Biochemist: What is the target, and where does the binder sit?

Structural biologist: It is a DUF3887 domain-containing protein from an unclassified Colwellia, possibly just one domain. The site combines a helical stretch with neighbouring loops and the chain's tail. All structures and binding changes here are computed, not measured.

Biochemist: The target sequence is: MKKINNIIAISIAALLLSACSNPQDDAVTIASKVCKNIKRGYFAEMDKYALKSVYEDQMDENVPSFGRSLLRTIRKEYNCEIREVKANDDESTFKVYFVKFPKLTIQETENGFKAIKIGSELSNLKFKFE

The starting 80-residue minibinder is: DLKKFLRILKAMLKGEDELYKFLEAAVKHAKNNEEEREGFREILRKMVGEDPDKYSFSSEEDVKKMAQLIKDYIFNKGLQ

The predicted pose of the binder on its target:
């Protein structure tokens, strides 16, 4: 009778899969997802892309009912096309500037890049209400 | 609360001009929406300290004045 010893292939040998993407491309992807989700009012998976402080105040549950349609009207005017990206020296933090959306600060975390701050830098908006 | 809502508007809109343009359009729109009218009346009464009964949502002049008062409160009077 032959006993087979299983090699416990604990892949703890650090296979650092440096399948390295460009940090700027990763930051831009996150920034675009944050903008598009806020524009569409989709918040269900935003914790993957941003700190709560970036989006929580805009969720319908945190806005007075009369204000919800007003915020949606502002969101309709957003344009998530990116016009400029600025990196810090070690490419751990990016400022992403959109055509018509507040500036985002994207920072590397343990779980990848996330939006940590939303600022204001908007161009001319035109509002049309139904 | 109303103070938090006004802070959100300030953060979403850059500068006094964009805020005024938004507020003018929104107050004008409230002519056709009772809930929005009551929301702006509450802002005027509770935040700005104005009697909303002095203003008509059907008057273009009054719409502009209400928008200006709310914009001035947001930028000049204590919404920090």
């Amino acid at each position: 009778m032959k006993k087979i010893n299983n090699i416990i292939a604990i892949s703890i040998a650090a296979l650092l899969l440096s399948a390295c993407s460009n940090p700027q491309d990763d930051a831009v992807t996150i920034a675009s997802k944050v903008c598009k989700n806020i524009k569409r009012g989709y918040f269900a998976e935003m914790d993957k892309y941003a700190l709560k402080s970036v989006y929580e105040d805009q969720m319908d549950e945190n806005v007075p009912s009369f204000g919800r349609s007003l915020l949606r009207t502002i969101r309709k005017e957003y344009n998530c096309e990116i016009r400029e990206v600025k990196a810090n020296d070690d490419e751990s933090t990016f400022k992403v500037y959109f055509v018509k959306f507040p500036k985002l600060t994207i920072q590397e975390t343990e779980n990848g890049f996330k939006a940590i701050k939303i600022g204001s830098e908007l161009s001319n908006l035109k509002f049309k209400f139904e | 609360d109303l103070k938090k809502f006004l802070r959100i508007l300030k953060a979403m809109l850059k500068g006094e001009d964009e805020l005024y343009k938004f507020l003018e359009a929104a107050v004008k729109h409230a002519k056709n929406n009772e809930e929005e009218r009551e929301g702006f009346r509450e802002i005027l009464r509770k935040m700005v300290g104005e009697d909303p009964d002095k203003y008509s949502f059907s008057s273009e002049e009054d719409v502009k004045k209400m928008a200006q008062l709310i914009k001035d409160y947001i930028f000049n009077k204590g919404l920090q």

The first trial edits the binder with F5L, in helix 1. F5 lies against target V63, P64, F66, G67, L70 and L71. What's the likely effect?

Structural biologist: Likely a large gain in binding, so it becomes the running best. L5 keeps all but P64 and L70, while binder I8 shifts from target D57 to Q58 and D60. The smaller hydrophobic side chain may let the helix settle better.

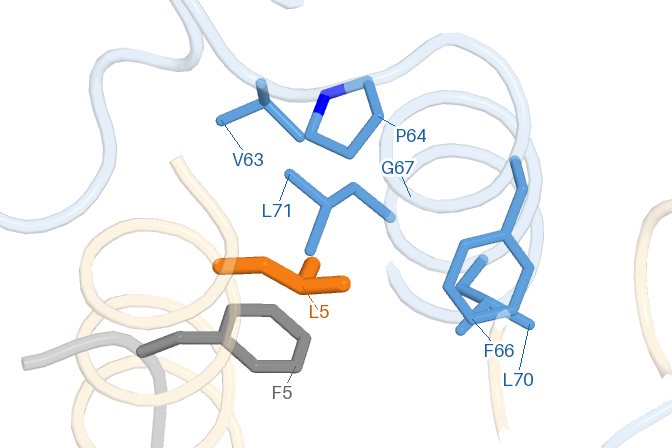
F5L beside target V63, F66 and L71, with the old side chain gray, the new orange and target residues blue. Dashes in these pictures mark polar contacts in a single prediction; the description keeps to bonds found in a majority of the models.

Biochemist: In helix 2, binder F22 contacts target L70, I74, F127 and F129, and H29 contacts F129 and the E130 backbone. In helix 3, E35 touches target F66. Do F22Y, H29I and E35W together improve binding?

Structural biologist: No, predicted binding is far worse, with no reliable placement of the binder. Burying a tyrosine hydroxyl could be costly, but no edit is isolated.

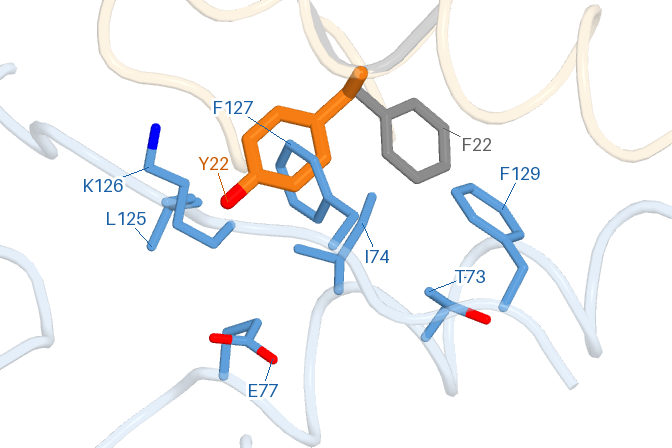
F22Y near target I74, F127 and F129, overlaid on the earlier pose.

Biochemist: Binder I43, in helix 3, touches target F66. Would I43W tighten or loosen the grip?

Structural biologist: Loosen it greatly, the model predicts, and the pose becomes uncertain. Tryptophan may be too bulky here.

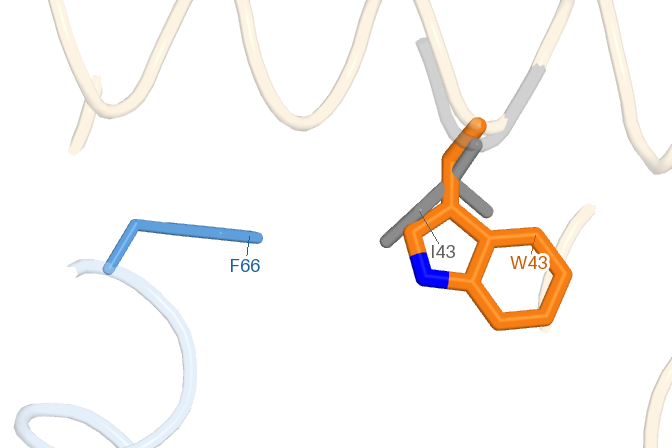
I43W beside target F66, overlaid on the earlier pose.

Biochemist: Binder K4 touches target V63, and L5 meets V63, F66, G67 and L71. Does K4V with L5W reduce affinity?

Structural biologist: Yes, predicted affinity drops sharply, with no dependable pose. Leucine already outdid phenylalanine at position 5, so crowding is plausible, though K4V may contribute.

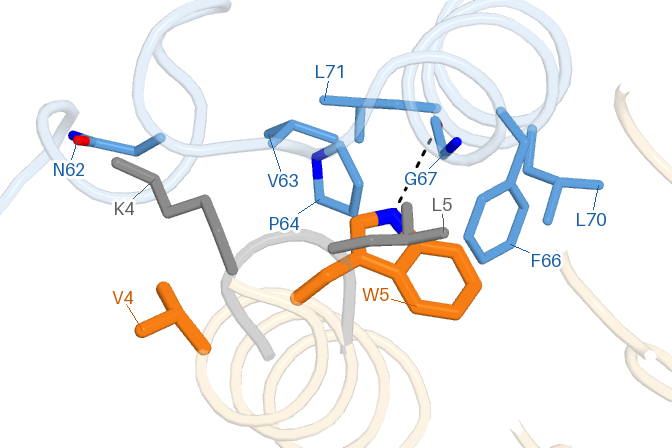
L5W and K4V near target V63, F66 and L71.

Biochemist: Binder E36, in helix 3, rests on target F66. Would E36H make the binder better?

Structural biologist: Probably, yes; it is the new running best. H36 keeps F66 and hydrogen-bonds to target S69, while binder E35 bonds to target S65 and the F66 backbone. Histidine may suit an aromatic neighbour better than a carboxylate does.

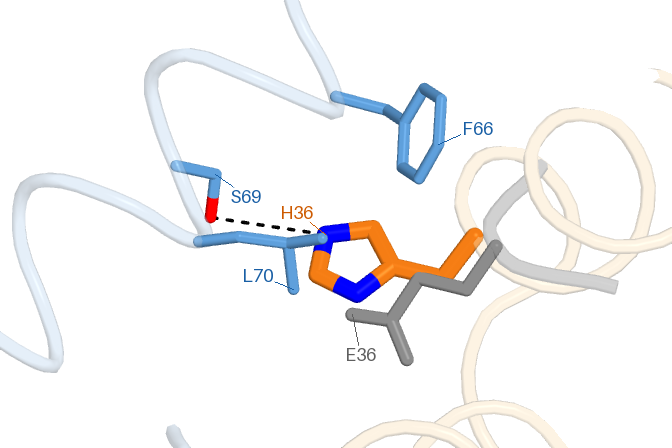
E36H beside target F66 and S69.

Biochemist: Binder K14, in the loop after helix 1, touches target S120. What's the likely effect of K14Q?

Structural biologist: Likely a loss in binding. Yet Q14 adds target P102, G119 and a hydrogen bond to the S120 backbone, so contacts don't explain it. Lysine's charge may matter.

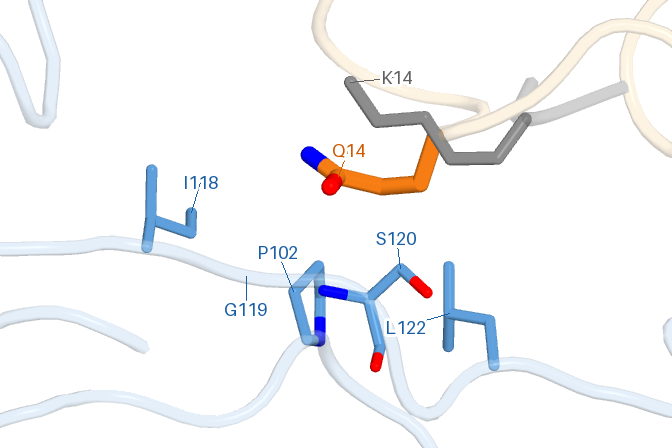
K14Q near target P102, G119 and S120.

Biochemist: Binder L13, in helix 1, sits against target I74 and F127. Does L13D improve binding?

Structural biologist: No, it makes predicted binding far worse. D13 loses both, instead touching target L122 and hydrogen-bonding to S120. That probably cannot repay the lost hydrophobic packing.

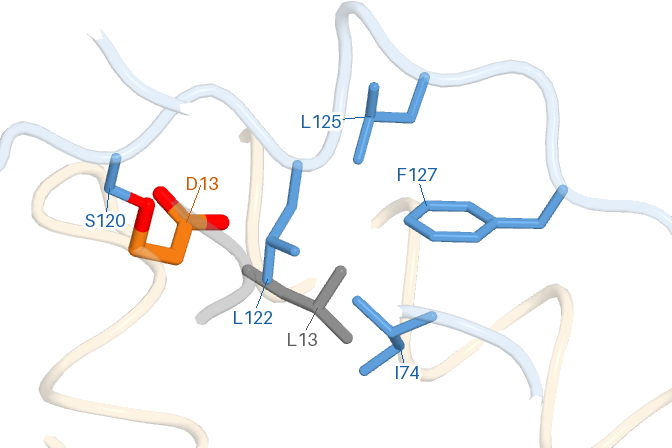
L13D near target I74, S120, L122 and F127.

Biochemist: Binder L2, early in helix 1, only grazes target P64. Would L2Q tighten or loosen the grip?

Structural biologist: Loosen it, in the prediction. Q2 has no lasting target contact, and binder A25 loses target F129. Why so marginal a position matters is unclear.

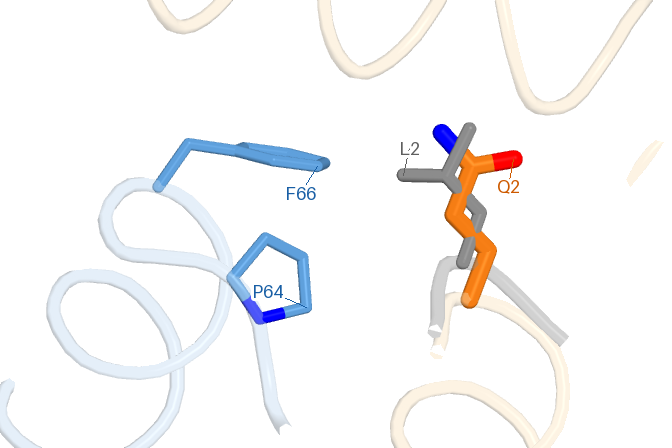
L2Q near target P64 and F66.

Biochemist: Binder L9 touches target L71. E18, in helix 2, meets target S123 and bonds to the N124 backbone, while loop residue K77 has no stable target contact. Do L9I, E18N and K77G together reduce affinity?

Structural biologist: No, they greatly raise predicted affinity, and all three enter the running best. I9 moves to target I74, N18 hydrogen-bonds to the target's S123 and L125 backbones, and G77 stays clear. Binder M12 also bonds to the backbone-level partner Y78 on the target. Asparagine's short amide may fit that loop well, but credit can't be divided.

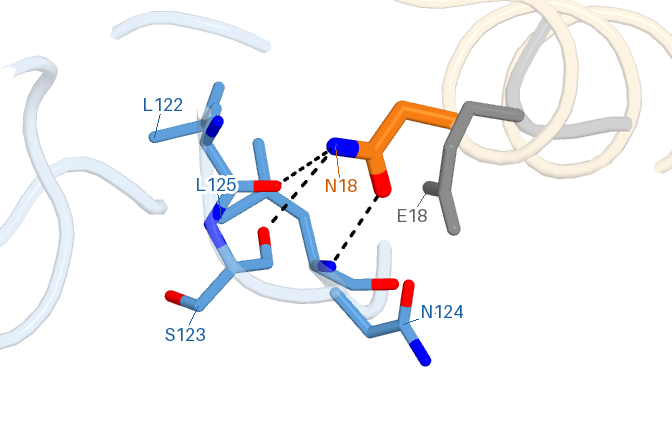
E18N beside target S123, N124 and L125.

Biochemist: Besides N18's backbone bonds, binder K21 brushes target N124, L125 and F127, and F22 covers L70, I74, F127 and F129. Would N18Q, K21Y and F22Q make the binder better?

Structural biologist: Probably not; it looks far worse, with no convincing pose. Losing F22's hydrophobic ring is one suspect, and lengthening the amide at 18 another.

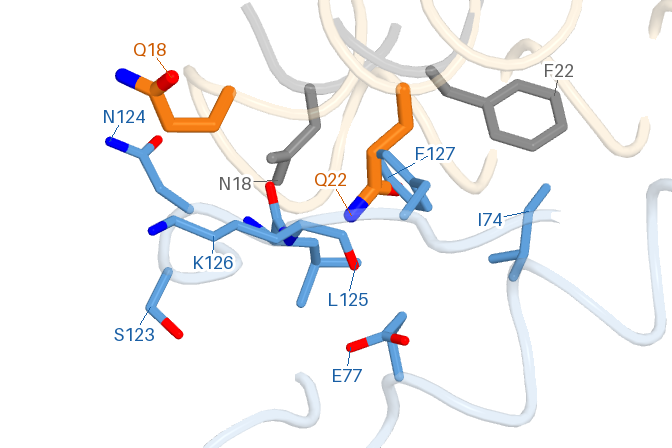
F22Q and N18Q near target I74, L125 and F127, overlaid on the earlier pose.

Biochemist: Binder M12, in helix 1, contacts target Q58, I74, R75 and Y78, and A26, in helix 2, touches F129. What's the likely effect of M12Y with A26W?

Structural biologist: Likely a large loss in binding, and the model can't place the binder reliably. Either added ring could overfill its space.

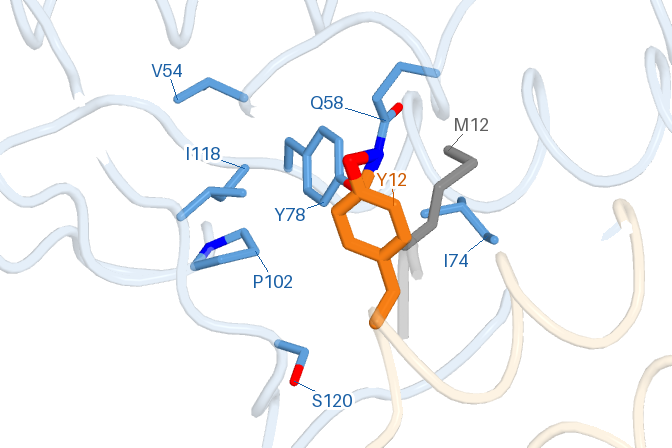
M12Y near target Q58, I74 and Y78.

Biochemist: Binder K14 now touches target P102, S120, E121 and L122 and bonds to the G119 backbone, while I43 meets F66. Does K14L with I43E improve binding?

Structural biologist: No, predicted binding is much worse and the pose unresolved. One edit removes a hydrogen-bond donor and the other puts charge beside an aromatic ring; either could be responsible.

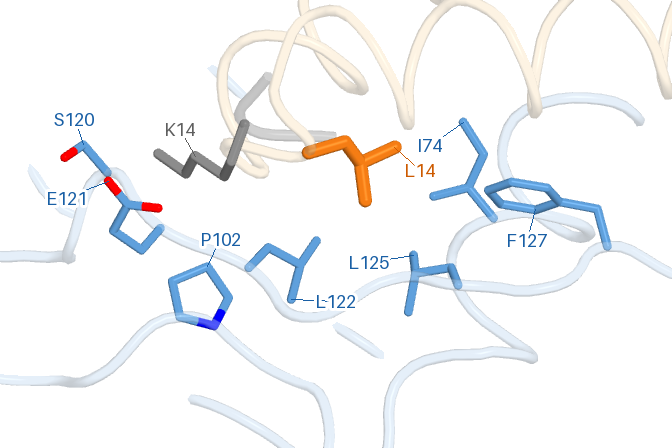
K14L near target P102, S120 and L122, overlaid on the earlier pose.

Biochemist: Binder M12 still sits among target Q58, I74, R75 and Y78, and D17, in helix 2, barely reaches target N124. Would M12L with D17E tighten or loosen the grip?

Structural biologist: Tighten it, by prediction, so both join the running best. L12 keeps methionine's contacts, and E17 hydrogen-bonds to N124. Glutamate's extra reach may help, as may leucine's lower flexibility; their shares are unknown.

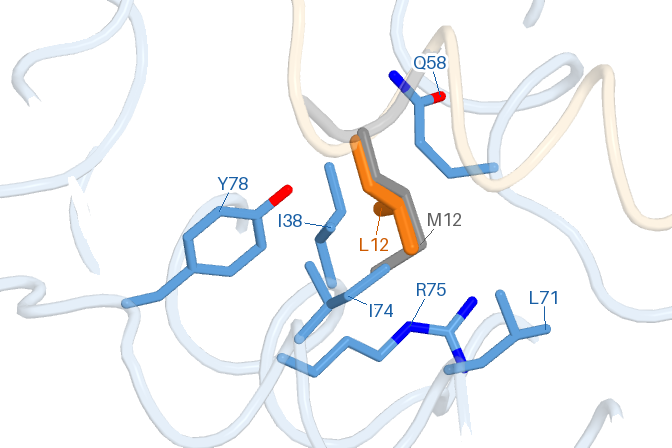
M12L among target Q58, I74, R75 and Y78.

Biochemist: Binder L12 touches those same four residues, its backbone bonding to Y78. Does L12I reduce affinity?

Structural biologist: Yes, the predicted drop is large. I12 loses target R75 and Y78, and binder E17 and N18 lose their bonds to target N124 and S123. Branching nearer the backbone probably fits worse than leucine's or methionine's shape.

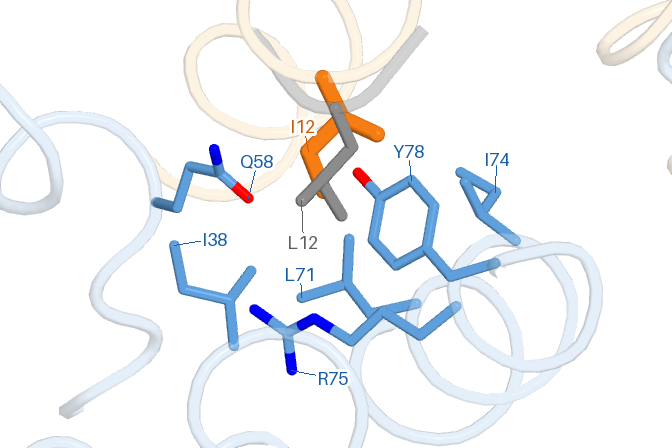
L12I near target I74, R75 and Y78.

Biochemist: Binder L13 still meets target I74 and F127. Would L13E make the binder better?

Structural biologist: Probably not; it looks far worse, with no trustworthy pose. As with aspartate, this hydrophobic patch seems to reject a carboxylate.

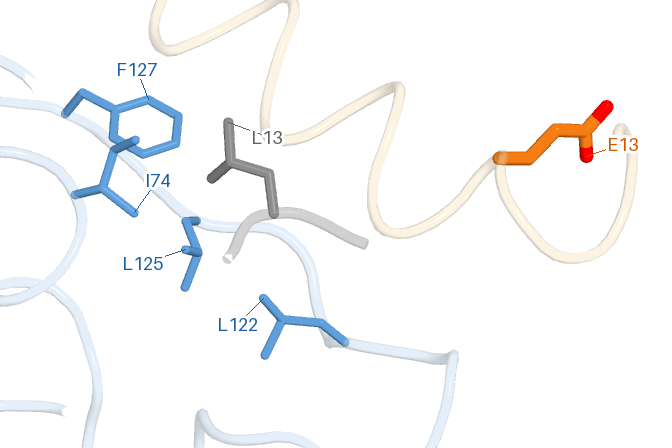
L13E near target I74 and F127, overlaid on the earlier pose.

Biochemist: Binder H29 rests on target F129. What's the likely effect of H29V?

Structural biologist: Likely a loss in binding. V29 still touches F129, so contacts say little. Valine may cover the ring less well, and it favors helices less.

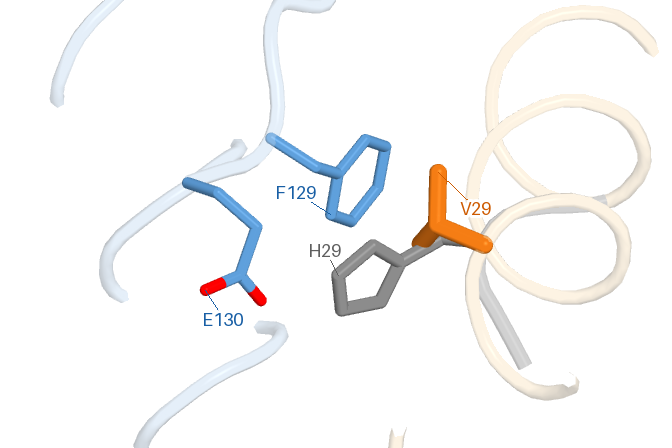
H29V beside target F129 and E130.

Biochemist: Binder K4 now touches target E61. In helix 3, F40 meets target F66, which I43 just skims. Do K4Q, F40I and I43R together improve binding?

Structural biologist: No, predicted binding is far worse, without a settled pose. Losing charge near E61 or disturbing the packing around F66 could each explain it.

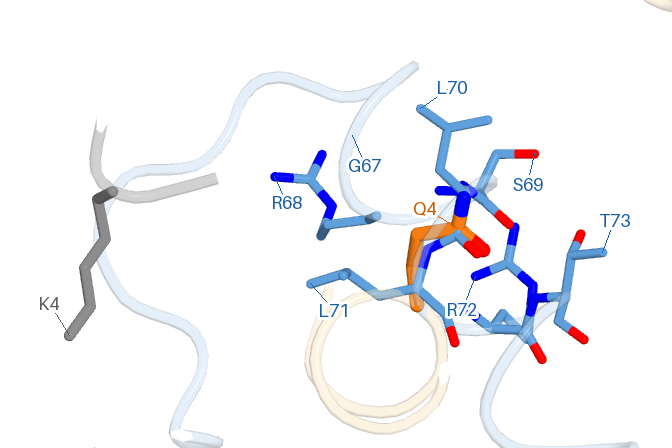
K4Q with target G67, R68 and L71, overlaid on the earlier pose.

Biochemist: Which design is best overall?

Structural biologist: The one carrying F5L, L9I, M12L, D17E, E18N, E36H and K77G. Its modelled interface is confident, and its predicted binding far better than the start's.

Its sequence is: DLKKLLRIIKALLKGEENLYKFLEAAVKHAKNNEEHREGFREILRKMVGEDPDKYSFSSEEDVKKMAQLIKDYIFNGGLQ

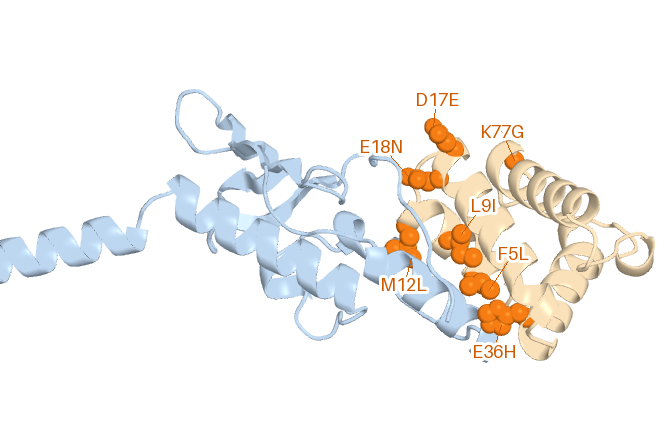
The final complex, target pale blue and binder pale orange, with side chains that differ from the start as orange spheres.

Biochemist: So what does this target want from a binder?

Structural biologist: The predictions favor a closely fitted hydrophobic face. That means leucine at binder position 5 against target F66 and L71, and leucines at 12 and 13 around target I74, joined by binder I9 and F22. Target F129 is covered by binder F22, A25, A26 and H29.

At the rim, they favor binder K14 by target G119, histidine at 36 by target F66, and retaining L2. Binder E17 and N18 hydrogen-bond to the target's S123 to L125 loop, though both arrived alongside other edits.

They disfavor acids at binder position 13, isoleucine at 12, valine at 29, glutamine at 2 or 14, phenylalanine at 5 and tryptophan at 43. Every variant adding an aromatic side chain as large as tyrosine or tryptophan fares far worse, though mostly in combinations, so avoid adding bulk to this interface.